Client: The target is a DJ-1/PfpI family protein from Fusobacterium animalis: MQLWLNKEQETILNLAVELLKRNILVAGICGATLGLASKGLLDERIHTSNIEFLLTNFVKSYKGIKNYKNDVVAVSDKNLITASSAGSLLWAKYILENLEIFSKTAIESWYKYYNLGISKYYIEFMEKISKEEDS

The starting design is a 65-residue minibinder: QSLKKSIEKLKNEGGKEPPIPMINASPEQKETAKLLKELIEMNKKKLKKDVLILMSSFDFDDEEQ

Co-folded model of the target and the binder:
Amino acid sequence: MQLWLNKEQETILNLAVELLKRNILVAGICGATLGLASKGLLDERIHTSNIEFLLTNFVKSYKGIKNYKNDVVAVSDKNLITASSAGSLLWAKYILENLEIFSKTAIESWYKYYNLGISKYYIEFMEKISKEEDS
Amino acid sequence: QSLKKSIEKLKNEGGKEPPIPMINASPEQKETAKLLKELIEMNKKKLKKDVLILMSSFDFDDEEQ
Repeated sequence: MQLWLNKEQETILNLAVELLKRNILVAGICGATLGLASKGLLDERIHTSNIEFLLTNFVKSYKGIKNYKNDVVAVSDKNLITASSAGSLLWAKYILENLEIFSKTAIESWYKYYNLGISKYYIEFMEKISKEEDS
Repeated sequence: QSLKKSIEKLKNEGGKEPPIPMINASPEQKETAKLLKELIEMNKKKLKKDVLILMSSFDFDDEEQ
């Protein structure tokens, strides 16, 4: 937790501030959400984390409680994707959607496979990306 | 200055692997990063957007002493 609040992380957190000003995607998971909060990046964006209390307790400047989502493991808003440690798969899904290297339907099949473990979604994903590669 | 160089690097290196800084990444986070990197590499010619990906687990009091 304190690692995201020390000076060694100021350079990368300042980069995140600048990227978001340029509408460039920033994604942070678990402990990284403390650093994002420390830069005010959660105050006006819908966001989540492992537990709201860690933000309010460890980041005195945090003013984003009205935008905190309790019952989701990952959320995307205004070019920022945040997640709890339990949400890494959904967080990755949102990242892939924003990168636009696969169609949304291919990403949905990919996500369903890793979330549910049902083989038909793996087959669907592979077929969809193969078709997209041929075009 | 260093920040400006980092921004320019991301803009000038379109199609390159996104930066994924990790601090005490969990095994699950490392697997997620590996999966993302593999998918991005498979389609690097289609990559037209930049992203900064920050991964971290919590680190409770490992520097107490």

How does it sit?

Consultant: All structures and binding changes here are computed predictions, not measurements. The binder's strand, residues 52 to 56, pairs backbone to backbone with the target's Leu25 to Gly31 stretch. Its second helix covers a hydrophobic surface including target Ile95, Leu96, Phe102 and Trp110, while its first helix meets target Leu15.

Client: Binder Phe60, in the tail, touches target Met1. What does Phe60Val do?

Consultant: It is expected to hurt. Valine keeps no steady contact, probably because it lacks the ring's reach.

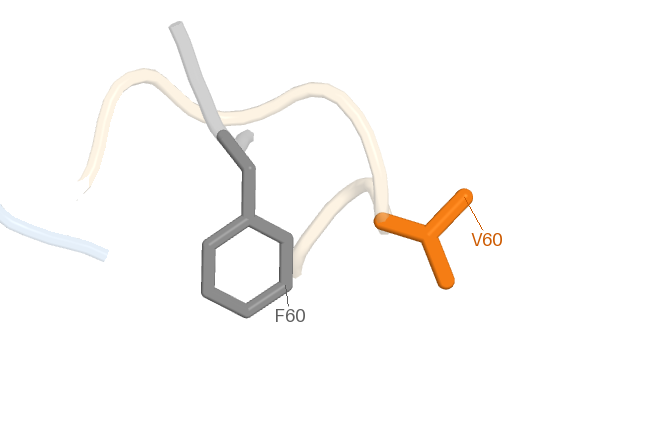
Phe60Val, with no target residue near enough to draw; close-ups show old side chains in gray, new ones in orange and target residues in blue. Only one of the repeated predictions is pictured each time, with dashes for its possible hydrogen bonds; the text counts only contacts that most of the models share.

Client: What about Leu3Phe+Leu35Phe? Binder Leu3 touches target Leu15 and Glu18, and binder Leu35 lies against target Trp110 and Tyr114.

Consultant: This candidate ranks far lower, with no reliable placement on the target. Larger rings may crowd the interface, but neither edit can be singled out.

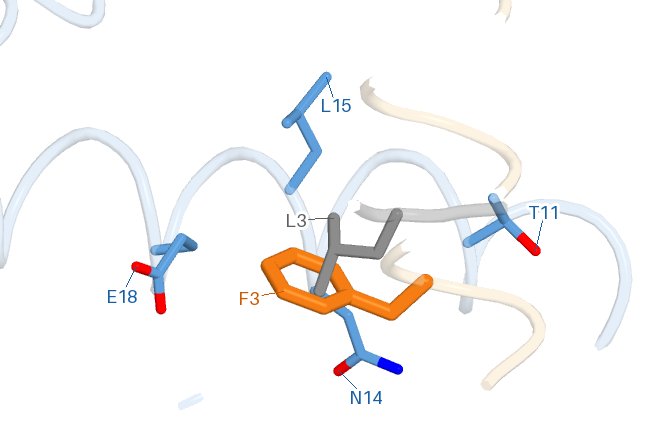
Leu3Phe beside target Leu15 and Glu18.

Client: Binder Leu54, on the strand, contacts target Trp4 and Leu36 and pairs with the backbone of target Ala27 and Ile29. How does Leu54Arg fare?

Consultant: It is predicted to be very harmful, leaving the binding arrangement uncertain. A long, charged side chain probably cannot settle into this hydrophobic site.

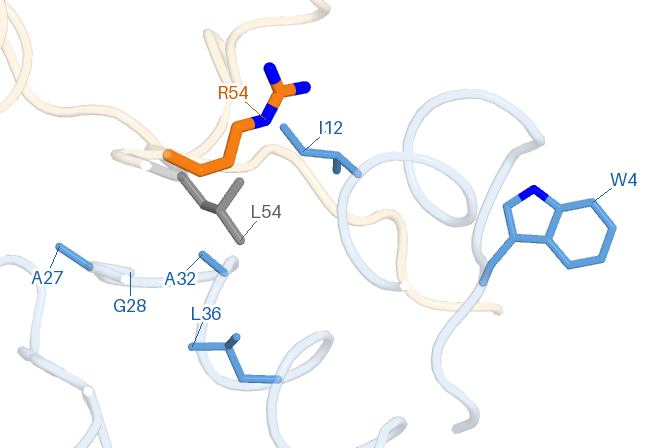
Leu54Arg among target Trp4, Ile12, Ala32 and Leu36.

Client: And Thr32Asn+Phe58Tyr? Binder Thr32 meets target Ser88, while binder Phe58 nestles among target Met1, Cys30, Gly31, Leu34, Asn50 and Leu54.

Consultant: The pair is expected to hurt badly, and no trustworthy complex emerges. Tyrosine's hydroxyl may not fit that enclosure, though the asparagine could also be responsible.

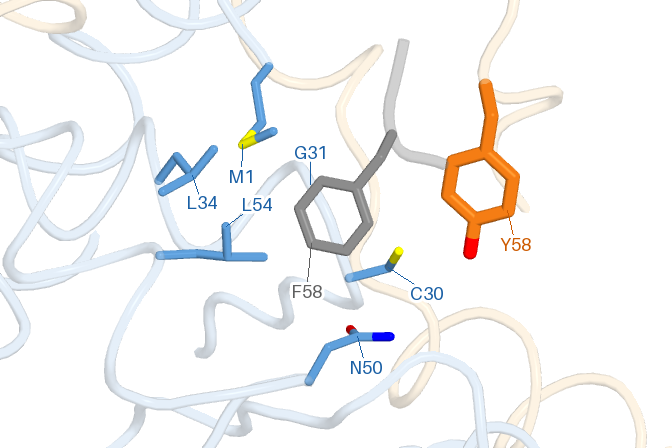
Phe58Tyr, overlaid on the earlier pose, with target Met1, Cys30, Leu34 and Asn50.

Client: Binder Glu28, in the second helix, hydrogen-bonds to target Ser88. What happens with Glu28Lys?

Consultant: It ranks lower. Lysine only grazes Ser88 and cannot accept a hydrogen bond from its hydroxyl as glutamate can, which likely explains the loss.

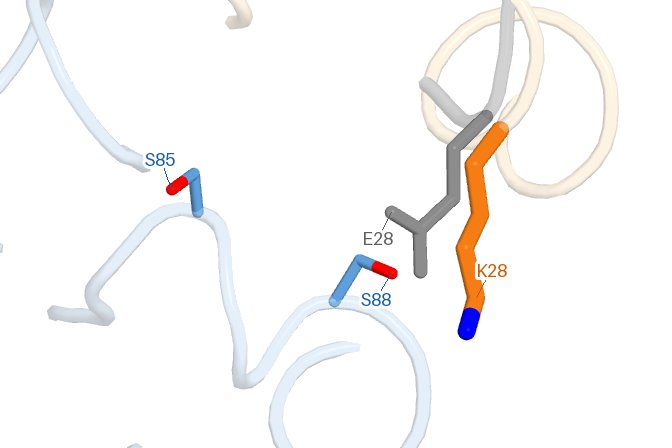
Glu28Lys near target Ser85 and Ser88.

Client: How about Leu3Met+Leu54Arg, changing the binder's contacts with target Leu15 and Glu18, and with target Trp4 and Leu36?

Consultant: That is predicted to be strongly deleterious, without a dependable docking position. Leu54Arg does this alone, so we learn little about methionine.

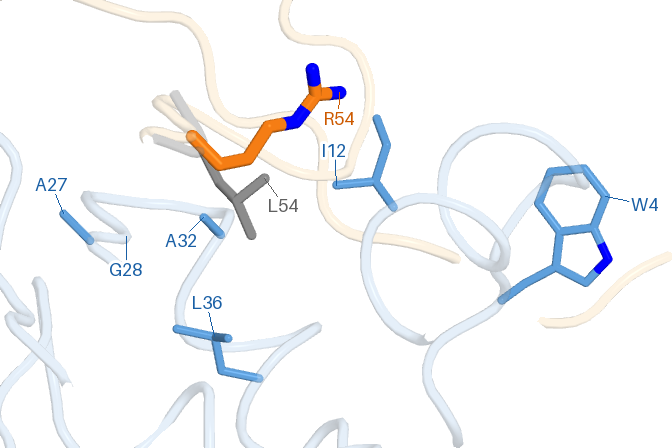
Leu54Arg, from the paired edit, with target Trp4, Ala27 and Leu36.

Client: Consider Leu3Phe+Lys46Arg. Binder Leu3 sits by target Leu15 and Glu18; binder Lys46 touches target Ile101 and hydrogen-bonds to the target's Glu132 backbone.

Consultant: Together they rank lower. Phe3 keeps only Glu18. Arg46 forms a salt bridge with Glu132 and bonds to the Ile101 backbone, while binder Phe60 reaches target Leu54. Those gains look favorable, so the contacts do not clearly explain the drop.

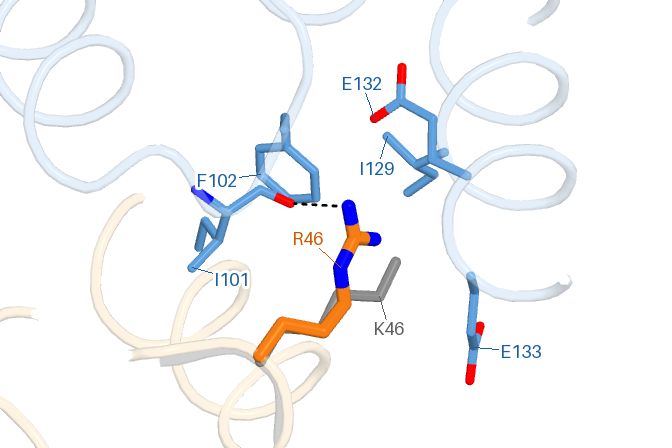
Lys46Arg with target Ile101, Phe102 and Glu132.

Client: Binder Ser56 ends the strand, hydrogen-bonding to target Trp4 and the Gly31 backbone, next to Ala32. What of Ser56Leu?

Consultant: The edit is predicted to be harmful. Leucine touches target Leu13 and Ala32, but both hydrogen bonds go and the binder shifts. Its tail finds new backbone bonds, while binder Ile23 leaves target Leu3 and Trp4. The spot probably has room only for something small.

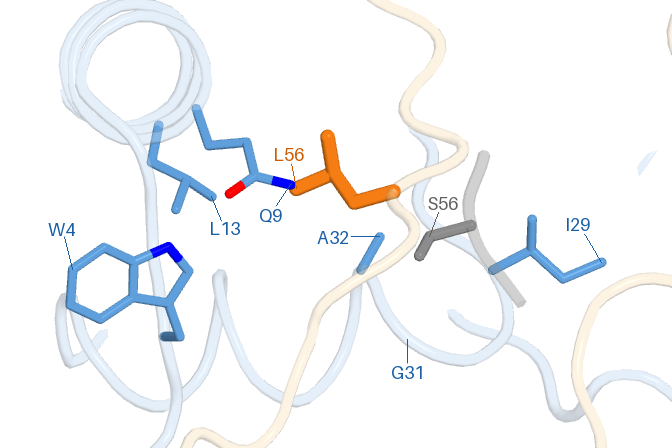
Ser56Leu among target Trp4, Leu13, Gly31 and Ala32.

Client: Binder Ile53, on the strand, rests against target Trp91 and Ile95. Where does Ile53Tyr land?

Consultant: It ranks much lower, and the binder has no convincing position. A big ring with a polar tip likely overfills this hydrophobic space.

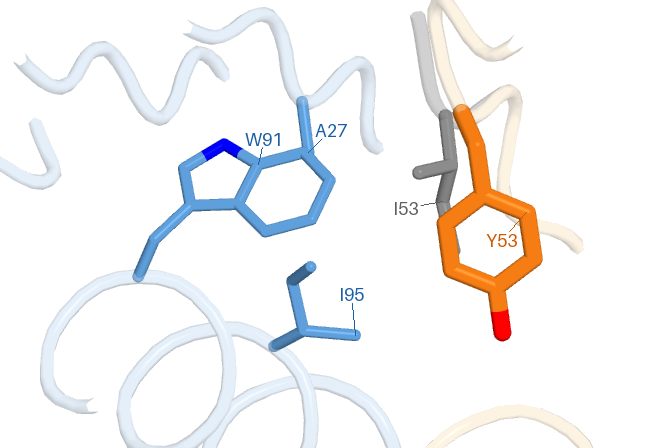
Ile53Tyr with target Ala27, Trp91 and Ile95.

Client: What about Ile23Lys+Asp61Glu? Binder Ile23, in a loop, touches target Leu3, Trp4 and Gln9; binder Asp61 has no steady partner.

Consultant: This is expected to hurt. Neither new residue holds a contact, the binder moves, and its Pro21 loses target Ile12. Losing isoleucine's hydrophobic packing seems the likelier cause, although the edits are not separated.

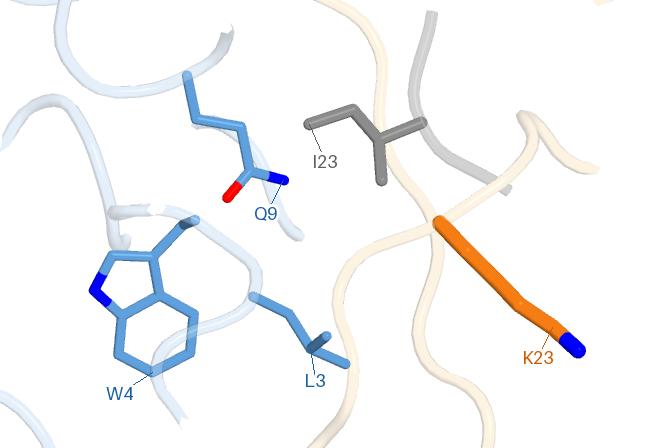
Ile23Lys near target Leu3, Trp4 and Gln9.

Client: And Leu3Arg alone, replacing the binder leucine beside target Leu15 and Glu18?

Consultant: It is predicted to be deleterious. Arginine makes no lasting contact, even with Glu18, and binder Glu28 loses its hydrogen bond to target Ser88. That distant change may contribute, but the reason is unclear.

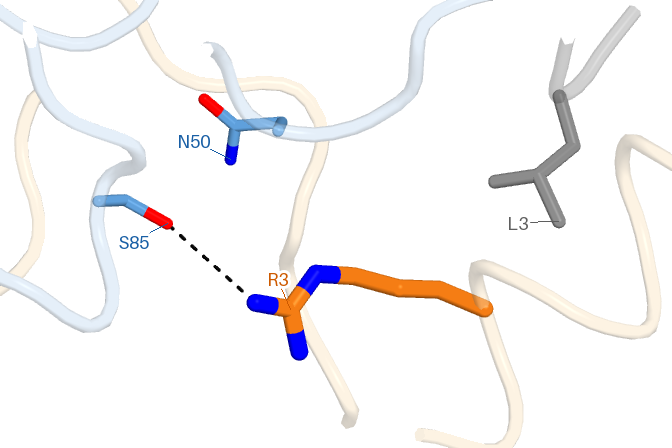
Leu3Arg, with the old binder overlaid on the new pose, and target Asn50 and Ser85.

Client: Take Leu35Ser+Met55Glu. Binder Leu35 meets target Trp110 and Tyr114, and binder Met55 meets target Ile29 and Trp91.

Consultant: The candidate ranks lower. Ser35 hydrogen-bonds to Trp110 and Tyr114, but Glu55 hardly reaches its neighbors, and the binder shifts, losing contacts at its Leu3, Pro21 and Ile23. New polar bonds apparently do not repay the lost hydrophobic packing.

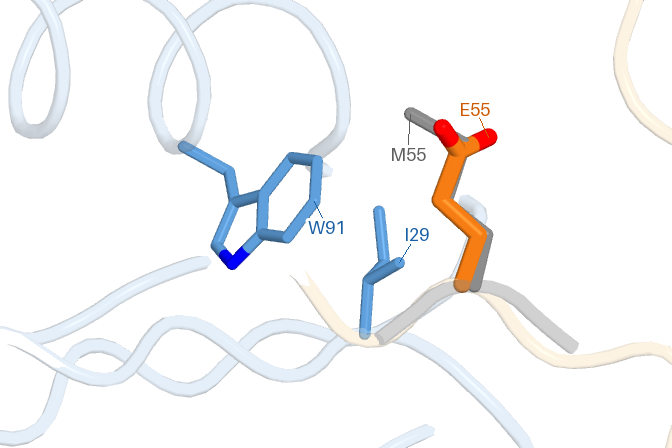
Met55Glu beside target Ile29 and Trp91.

Client: Binder Asn43, in the second helix, touches target Ile101 and Phe102; binder Asp59 touches target Leu3. How does Asn43Leu+Asp59Leu do?

Consultant: It is predicted to be very harmful, with no credible bound structure. Both edits remove polar groups that may prefer water or a polar partner, but the cause remains unresolved.

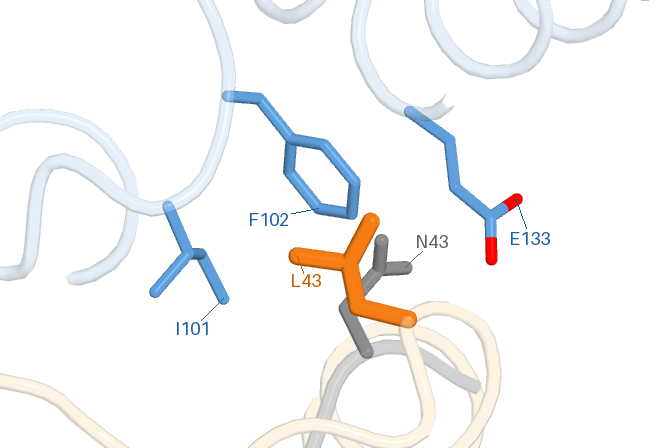
Asn43Leu with target Ile101, Phe102 and Glu133.

Client: What about Leu3Val+Asn43Arg? The old binder residues touch target Leu15 and Glu18, and target Ile101 and Phe102, respectively.

Consultant: This pair is expected to help and becomes the running best. Val3 has no steady contact. Arg43 keeps Ile101 and Phe102 and hydrogen-bonds to the target's Ile129 backbone. Binder Met42 gains Phe102, while binder Lys46 loses its Glu132 bond. Arginine plausibly suits this edge, with a stem for packing and a polar tip, but neither edit is tested alone.

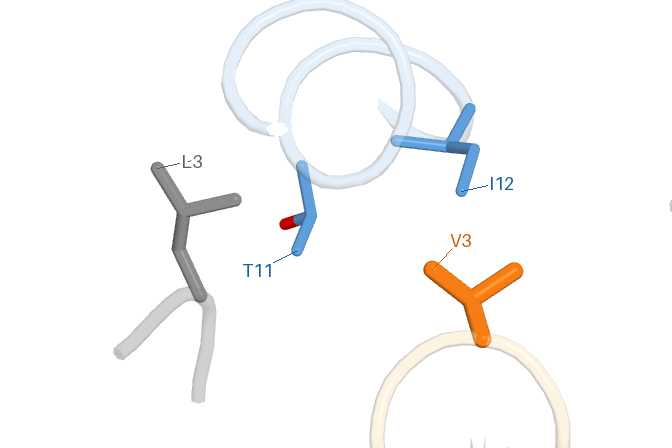
Leu3Val, with the old binder overlaid on the new pose, near target Thr11 and Ile12.

Client: In that running best, binder Leu54 touches target Trp4 and pairs with the Ala27 and Ile29 backbone. What does Leu54Ile do?

Consultant: It ranks higher and is carried forward. Isoleucine keeps those contacts and adds target Ile12 and Ala32. Binder Gln29 also reaches target Ile29, though binder Ser56 loses its Trp4 hydrogen bond. Isoleucine's beta-branched shape favors strands and probably fills the site better, while staying hydrophobic, unlike arginine.

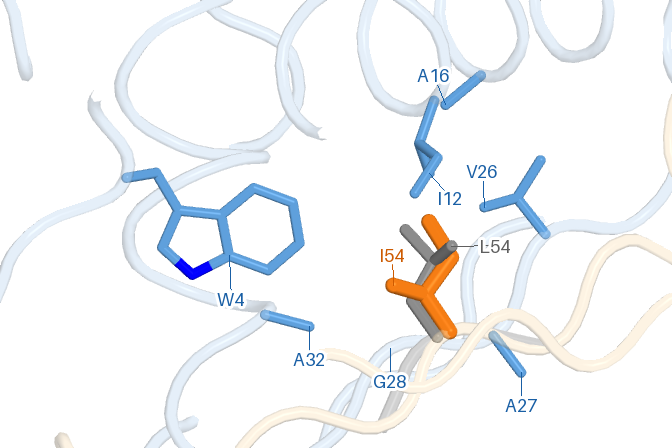
Leu54Ile among target Trp4, Ile12, Ala27 and Ala32.

Client: Binder Gln65, at the C-terminus, has no steady target contact. And Gln65Asn?

Consultant: It is predicted to be neutral, so the running best stands. Asparagine is just as unattached, so the shorter side chain probably changes little.

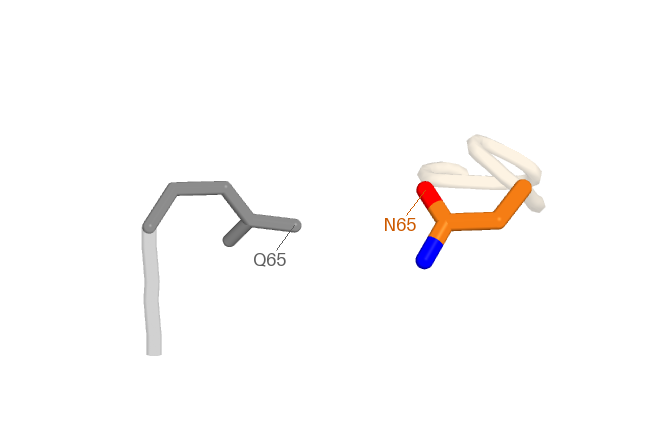
Gln65Asn, with no target residue near enough to draw.

Client: Which design is best overall?

Consultant: The one carrying Leu3Val+Asn43Arg+Leu54Ile, which ranks far higher than the start and has a confidently predicted interface: QSVKKSIEKLKNEGGKEPPIPMINASPEQKETAKLLKELIEMRKKKLKKDVLIIMSSFDFDDEEQ

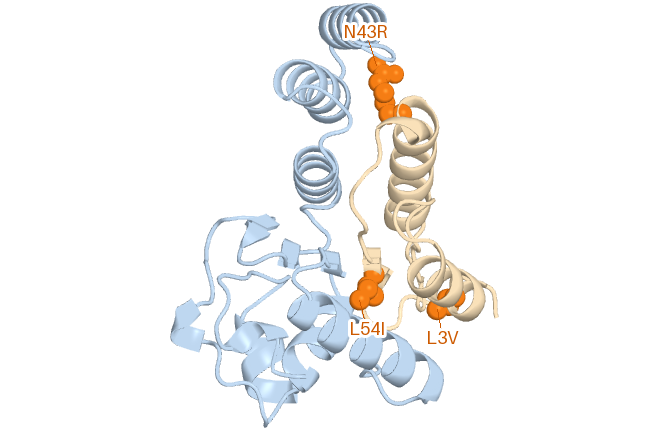
The final complex, with the target pale blue, the binder pale orange and the changed side chains as orange spheres.

Client: What does this target want from a binder?

Consultant: The predictions favor a paired strand with well-fitted hydrophobic side chains: binder Ile53 against target Trp91 and Ile95, and Ile54 against target Trp4, Ile12 and Ala32, followed by a small residue like Ser56. Binder Leu35, Met55, Ile23 and Phe58 also look worth keeping, though they change only in paired edits. Binder Leu36, Leu39 and Leu52 supply further hydrophobic contact but are untested.

At the edges, the predictions favor a hydrogen-bond acceptor at binder 28 for target Ser88, phenylalanine over valine at 60, and Arg43 together with Val3. They disfavor arginine at binder 3 or 54, lysine at 28, tyrosine at 53 and leucine at 56. Trading hydrophobic packing for polar contacts also looks costly.